Scientist: The target is a thioredoxin-like fold domain-containing protein from Pseudomonadota, and the binder is an 80-residue minibinder.

Target sequence: MMRFFLQRFLLVALLMASCAHASKINPALNFQFDGANAKEKNAVILILYTASYCHYCVRVKAEVFNHIADDPKYRNHIILREVIIDSENTLREFGGSIVDHPDFAKKRGVLIVPTLEIVNPNGHELAEPLVGAGISDFYGFYVEQRITDAVNQLNLEKNPS

Starting design: DEEEEIKEIAEELKNTKNKEEFLKVLEEKGFQANQFANAHEINDKKFLEKWKKWLEKMIDKLTPTMKVLYYYVLRKLKNA

Computed backbone of the complex, before any changes:
Amino acid sequence: MMRFFLQRFLLVALLMASCAHASKINPALNFQFDGANAKEKNAVILILYTASYCHYCVRVKAEVFNHIADDPKYRNHIILREVIIDSENTLREFGGSIVDHPDFAKKRGVLIVPTLEIVNPNGHELAEPLVGAGISDFYGFYVEQRITDAVNQLNLEKNPS
Amino acid sequence: DEEEEIKEIAEELKNTKNKEEFLKVLEEKGFQANQFANAHEINDKKFLEKWKKWLEKMIDKLTPTMKVLYYYVLRKLKNA
Repeated sequence: MMRFFLQRFLLVALLMASCAHASKINPALNFQFDGANAKEKNAVILILYTASYCHYCVRVKAEVFNHIADDPKYRNHIILREVIIDSENTLREFGGSIVDHPDFAKKRGVLIVPTLEIVNPNGHELAEPLVGAGISDFYGFYVEQRITDAVNQLNLEKNPS
Repeated sequence: DEEEEIKEIAEELKNTKNKEEFLKVLEEKGFQANQFANAHEINDKKFLEKWKKWLEKMIDKLTPTMKVLYYYVLRKLKNA
């Protein structure tokens, strides 16, 4: 009896340790829920398209997006989600259908990773997408500019005049 | 002539039959195939025109891999 409980406890502990290496960026699960939350918070939705085989994706997640996820400056203004184009994960897209991450990325026209798309609660672009080209050109600065542009555009959509 | 070499590679990519062959050509030519997502699979003119516009805005800053993507998009648009 005690051997079975110890064995199961070790398996749970191993699973918890594996989760400790997870990215700070949550994978996309439900863009309808994210849209409702973004509307309530007056926030923009950042969609980062990545692949597990993409070296630039690993770099920009570590250097830029993990920090943005924790930054108090952005925490109440953004919802950050990852779409992993080579995963079997599924998501509910903005129109309510269930699709996998590869099919979602195809329907959004993503040719290259990493790509950052910033959208309103309904999934419509608020700023020009940021393609991973020019990583050596202060990628984080361009990400922050895109966020600022998107927030300003969202406010104009809510308060036209 | 680096530019012409990239254009020739983009033409070779346009002539591939499937995603596997497309990625193999990229690897054989020394490019980072791991940056390409759905380029071979996307033929929708709306998305290709959008990507063309974005790449042209950054034309002086494109990496060699992104230049290959640019000329590949142009080839797809020409024959679409």

How does the design sit on the target?

Colleague: The prediction finds no reliable placement for it. All structures and outcomes here are computed, and none has been checked by experiment.

Scientist: What does Q35R, in the binder's third helix, do?

Colleague: Predicted binding improves, and the design takes up a defined position. Arg35 lies against the target's Tyr56 and Val113, pairs backbone to backbone with Val113, and makes further hydrogen bonds to the backbone of Val113 and Gly132. Arginine's long reach and many donors probably suit these exposed backbone groups. This becomes the baseline.

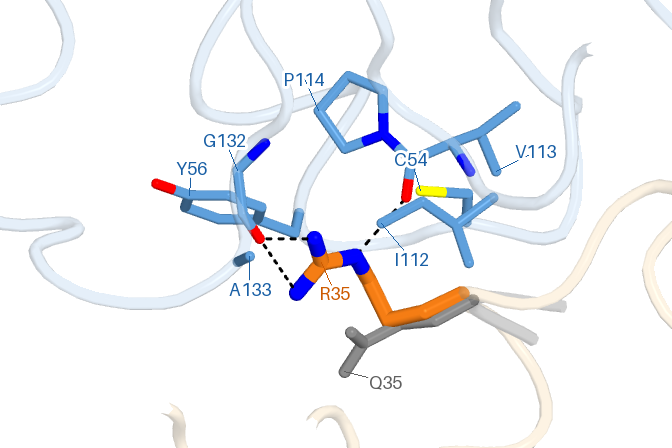
Q35R near the target's Tyr56, Val113 and Gly132, with the old side chain gray, the new one orange and target residues blue. Throughout, dashed lines are the polar contacts of just the one model drawn; the discussion ignores those that don't recur across predictions.

Scientist: And W51F, in the fourth helix?

Colleague: Predicted binding drops sharply. Trp51 hydrogen-bonds to the backbone of the target's Gly109 and covers Val110, Leu111, Ile112 and Val131. Phenylalanine is smaller and lacks the ring NH, so it probably gives up both the bond and some hydrophobic cover. The binder loses its placement, and Trp51 stays.

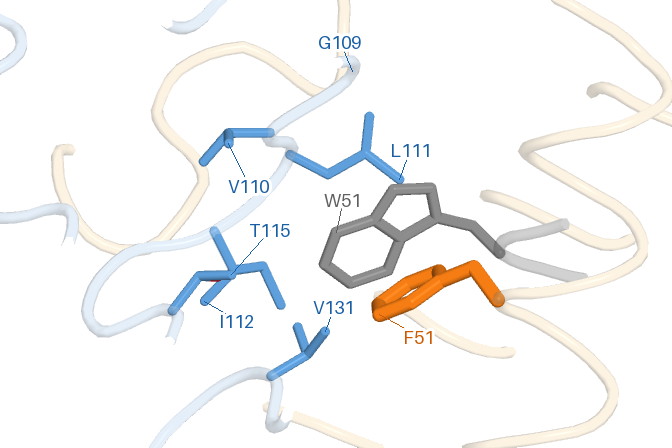
W51F beside the target's Gly109, Val110, Leu111, Ile112 and Val131.

Scientist: What comes of F36Y+K61D?

Colleague: The pair improves predicted binding. In the third helix, Phe36 only grazes the target's Leu111 and Ile112, whereas Tyr36 rests on Ile112. The loop residue Lys61 touches the target's Ile135, but Asp61 has no lasting contact. Elsewhere, the binder's Gln32 gains a hydrogen bond to the His55 backbone, and its Glu41 a salt bridge with Lys106. Neither edit can be credited alone, and both enter the baseline.

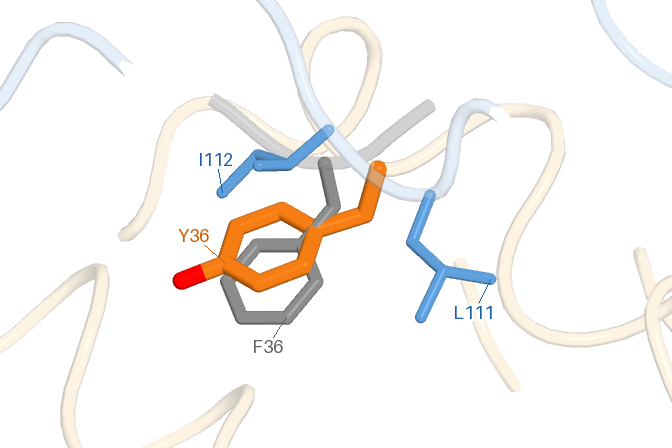
F36Y next to the target's Leu111 and Ile112.

Scientist: The next round is I42N+F47K.

Colleague: Predicted binding is greatly reduced, with no dependable pose. Ile42, in a binder loop, nestles against the target's Lys106, Gly109, Val110 and Leu111. Phe47, in the fourth helix, lies along Lys107, Arg108 and Gly109. The edits make two nonpolar contacts polar and put a positive charge near a basic stretch. Either could hurt, and neither is kept.

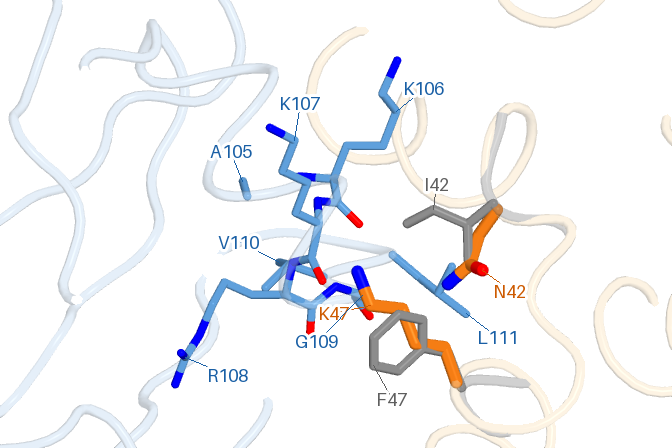
I42N+F47K laid onto the baseline pose, by target residues Lys106 through Leu111.

Scientist: How about Q32K+Y36F?

Colleague: That brings a large reduction in predicted binding, and the placement is lost. The loop residue Gln32 hydrogen-bonds to the backbone of the target's Tyr53 and His55 and touches Cys54. Lysine cannot copy its amide, which both donates and accepts hydrogen bonds. Reverting to Phe36 may also loosen the contact with Ile112, though an earlier design holds a pose with phenylalanine there. The baseline stands.

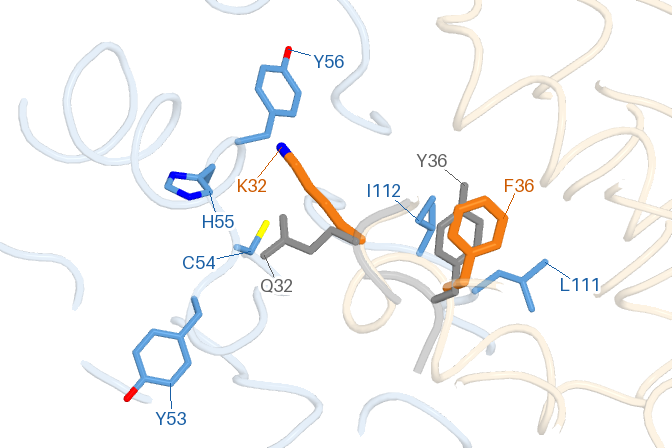
Q32K+Y36F laid onto the baseline pose, near the target's Tyr53, Cys54, His55 and Ile112.

Scientist: What about N38E+W54R?

Colleague: Predicted binding falls steeply. Asn38, in the third helix, touches the target's Lys106 and hydrogen-bonds to the Val110 backbone. Trp54, in the fourth, spreads over Glu128, Leu130 and Val131 and bonds to the Pro129 backbone. The new charges might seem to complement Lys106 and Glu128, yet no convincing pose remains. Losing the amide, the broad ring or both may outweigh any attraction, so the pair is dropped.

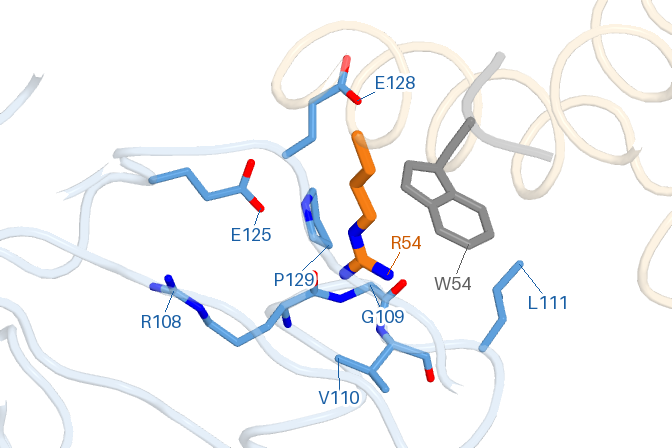
W54R laid onto the baseline pose, with the target's Glu125, Glu128 and Pro129.

Scientist: Does F47E change anything?

Colleague: It strongly reduces predicted binding and leaves the binder unplaced. An acid looks like a natural partner for the target's Lys107 and Arg108, but Phe47 meets them and Gly109 through packing. Lysine and arginine have hydrocarbon stems, so this spot may favor a nonpolar neighbor despite its charge. The edit is discarded.

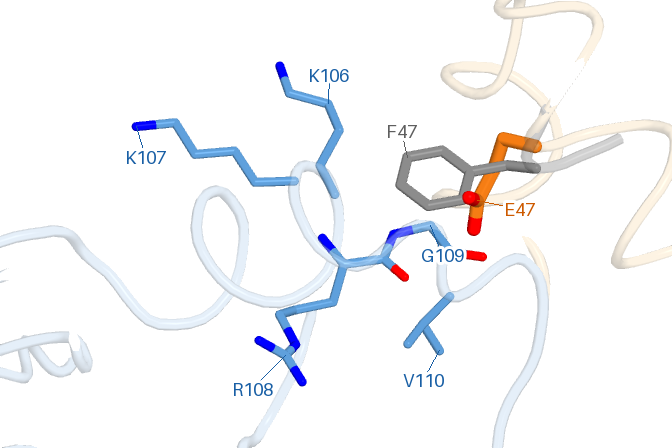
F47E laid onto the baseline pose, beside the target's Lys107, Arg108 and Gly109.

Scientist: And E41K+L69Q?

Colleague: Predicted binding is much reduced, without a trustworthy pose. Glu41, in the third helix, forms the salt bridge with the target's Lys106, and lysine would turn that attraction into repulsion. Leu69, in the fifth helix, sits on Leu111 and Ile112, where glutamine would put a polar group against hydrocarbon. Their separate costs are unknown, and both are set aside.

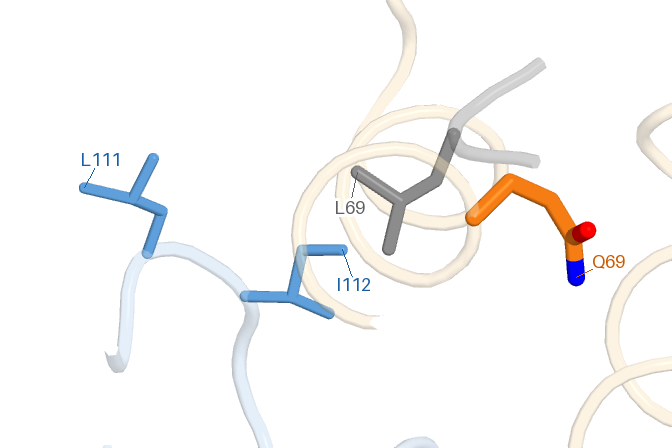
L69Q facing the target's Leu111 and Ile112.

Scientist: What happens with N38I?

Colleague: This single edit sharply reduces predicted binding, and the binder no longer settles. Isoleucine might still touch the target's Lys106, but its side chain cannot hydrogen-bond to the Val110 backbone. Its branching may also crowd the site. A small amide seems to suit this position, so Asn38 remains.

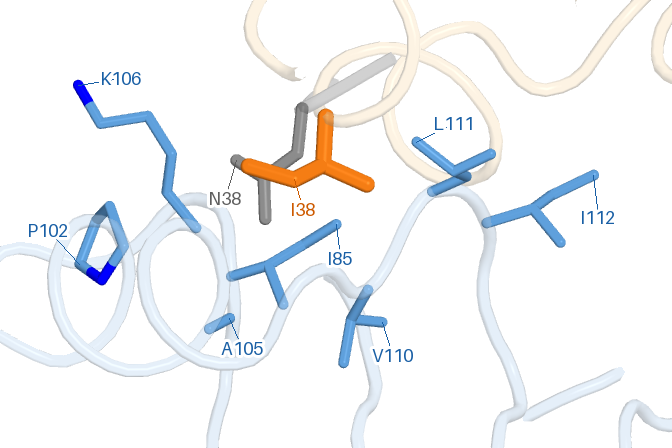
N38I laid onto the baseline pose, among the target's Lys106, Val110 and Leu111.

Scientist: How does R35K+I42Y fare?

Colleague: Predicted binding is far lower, with no reliable placement. In the baseline, Arg35 contacts the target's Cys54, Tyr56, Ile112 and Val113 and bonds to the Val113 backbone. Lysine keeps the charge but lacks arginine's flat, donor-rich tip. Tyrosine may also be too bulky for the space Ile42 fills by Gly109 and Leu111. The round cannot separate these possibilities, and neither edit carries forward.

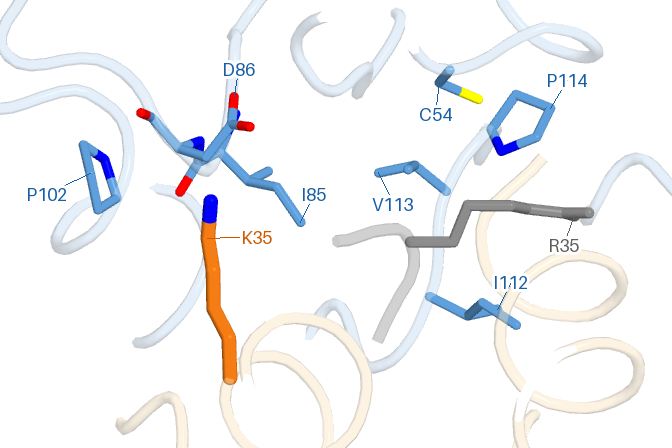
R35K laid onto the baseline pose, near the target's Cys54, Ile112 and Val113.

Scientist: What does A39I+K50Y give?

Colleague: A large reduction in predicted binding, and no settled pose. Ala39, in the third helix, lies against the target's Leu111, where a larger side chain may not fit. Lys50, in the fourth, touches Pro129 and forms a salt bridge with Glu125 that tyrosine cannot make. Either could be responsible, and the baseline is unchanged.

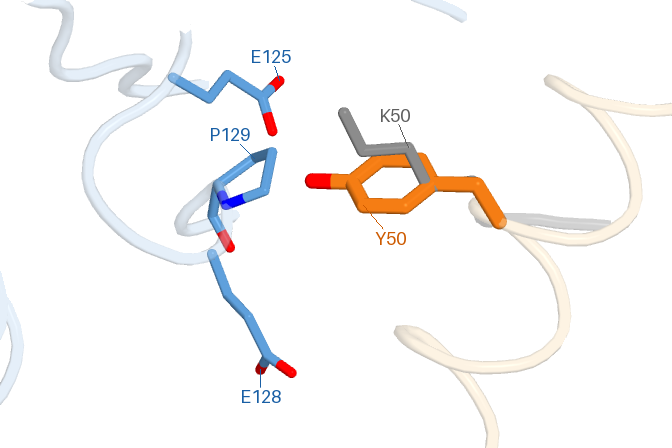
K50Y laid onto the baseline pose, by the target's Glu125, Glu128 and Pro129.

Scientist: And F47Y, which adds just a hydroxyl?

Colleague: Predicted binding is heavily reduced, although the binder keeps a pose. Tyr47 still packs against the target's Arg108 and Gly109, and it trades packing on Lys107 for a hydrogen bond to that residue's backbone. The contacts don't explain so large a loss, but they show that an added hydrogen bond need not help. The edit is not kept.

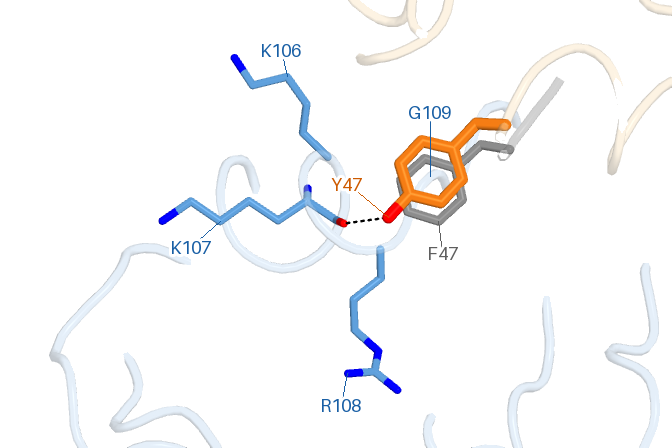
F47Y alongside the target's Lys107, Arg108 and Gly109.

Scientist: What about I42L?

Colleague: Even this swap greatly reduces predicted binding and removes the defined pose. Leucine matches isoleucine in size and is similarly hydrophobic, but it branches one carbon farther out. That suggests the fit against the target's Lys106, Gly109, Val110 and Leu111 depends on exact shape. Ile42 stays.

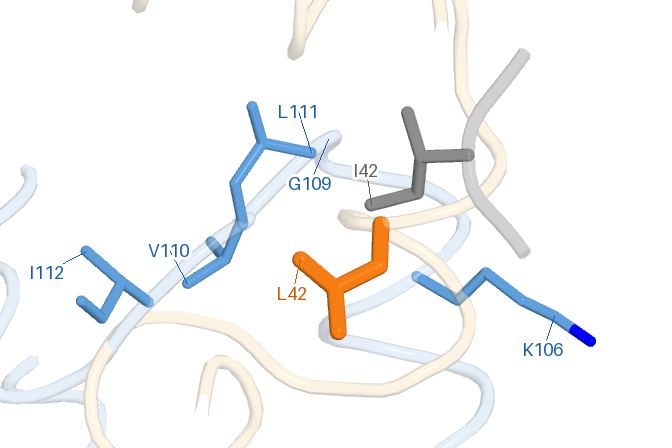
I42L laid onto the baseline pose, against the target's Lys106, Gly109, Val110 and Leu111.

Scientist: And I42N on its own?

Colleague: Predicted binding again falls a long way, with the binder unplaced. Asparagine offers the same target patch neither isoleucine's shape nor its nonpolar surface. This edit alone is enough to cause a loss like that of I42N+F47K, so the lysine's effect there remains unknown. The baseline holds.

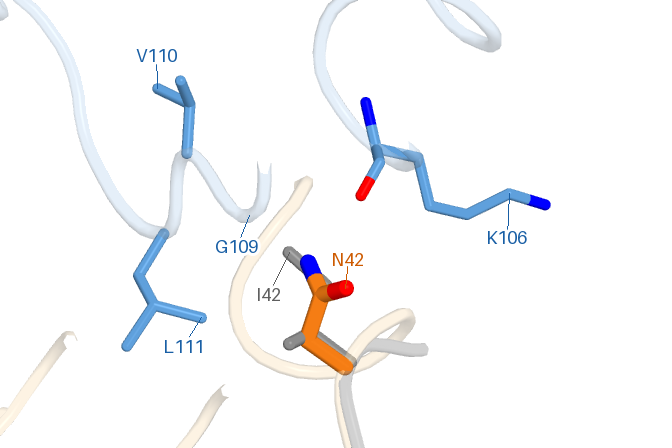
I42N laid onto the baseline pose, next to the target's Lys106, Gly109, Val110 and Leu111.

Scientist: What is the result of N38E+L48R?

Colleague: Predicted binding is severely reduced, and no clear pose emerges. Glutamate again replaces the amide at the binder's Asn38, probably costing the bond to the target's Val110. Leu48, in the fourth helix, only brushes the target's Leu111, so arginine there might instead disturb the binder's own packing. Glu38 never appears alone, which leaves the cause open. Both are dropped.

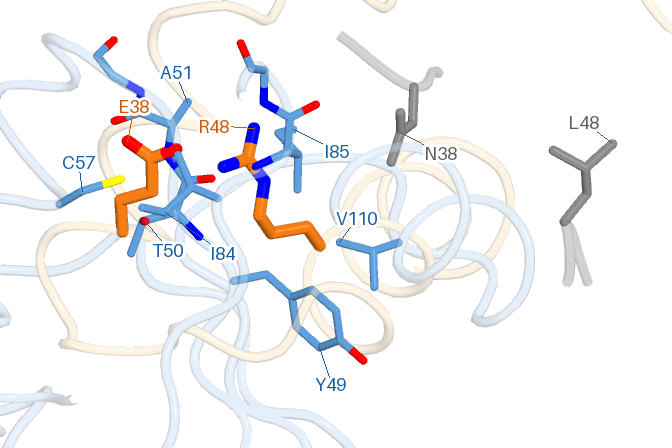
N38E+L48R laid onto the baseline pose, with the target's Ser52, Ile85, Asp86 and Val110.

Scientist: How does F47I do?

Colleague: Predicted binding is improved. Ile47 touches only the target's Gly109, giving up phenylalanine's contacts with Lys107 and Arg108. Elsewhere, the binder's Asn34 gains a hydrogen bond to Asp86, and its Met66 meets Gly132. The Gln32 bond to His55, the Ile42 contact with Val110 and the Lys50 salt bridge with Glu125 are lost. Perhaps a compact nonpolar side chain lets the binder seat better, though the contacts alone don't establish that. This becomes the baseline.

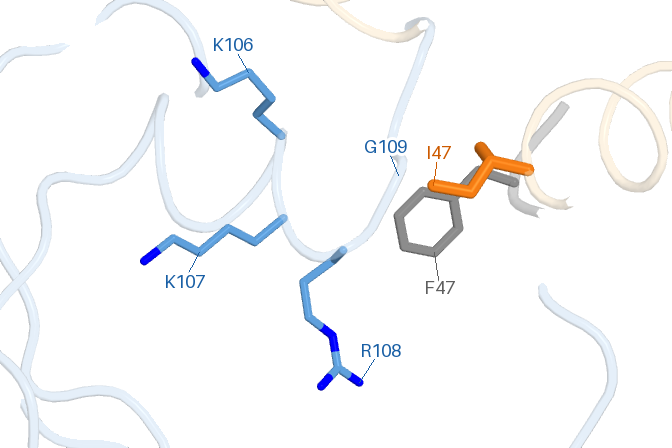
F47I beside the target's Lys107, Arg108 and Gly109.

Scientist: Which design is best overall?

Colleague: The one carrying Q35R+F36Y+F47I+K61D. Its predicted binding is greatly improved over the start, and its interface is modelled with confidence.

Final design: DEEEEIKEIAEELKNTKNKEEFLKVLEEKGFQANRYANAHEINDKKILEKWKKWLEKMIDDLTPTMKVLYYYVLRKLKNA

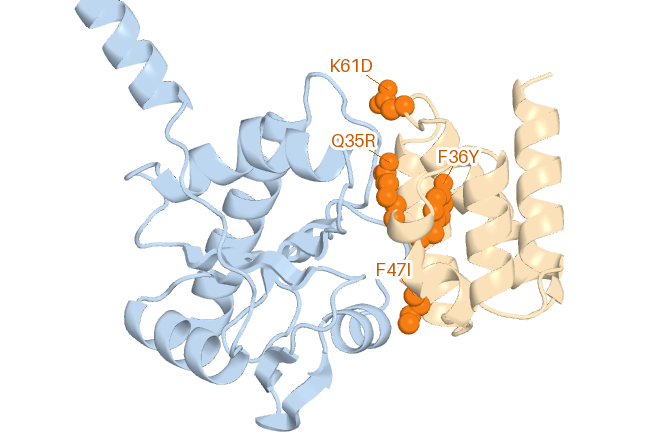
The final complex, with the target pale blue, the binder pale orange and the side chains that differ from the start as orange spheres.

Scientist: So what does this target want from a binder?

Colleague: The predictions favor close nonpolar cover of the target's loop from Gly109 to Val113, anchored by backbone hydrogen bonds. On the binder, that means arginine at 35 to engage Val113, tryptophan at 51 to bond to Gly109 and cover its hydrophobic neighbors, and isoleucine at 42 and 47. Asparagine is preferred to isoleucine at 38, although its bond to Val110 is absent from the final model.

Other positions have support only from paired edits or contacts. The binder's Tyr36, Met66 and Leu69 pack around the target's Ile112, and its Trp54 covers Pro129 and Val131. At the edges, the binder's Gln32 and Asn34 supply hydrogen bonds, while its Glu41 and Lys57 pair with the target's Lys106 and Glu128.

The predictions argue against shrinking the ring at 51, changing the shape or polarity at 42, and putting glutamate or tyrosine at 47. They also discourage choosing a side chain merely because an opposite charge lies nearby, or assuming that a conservative swap is harmless.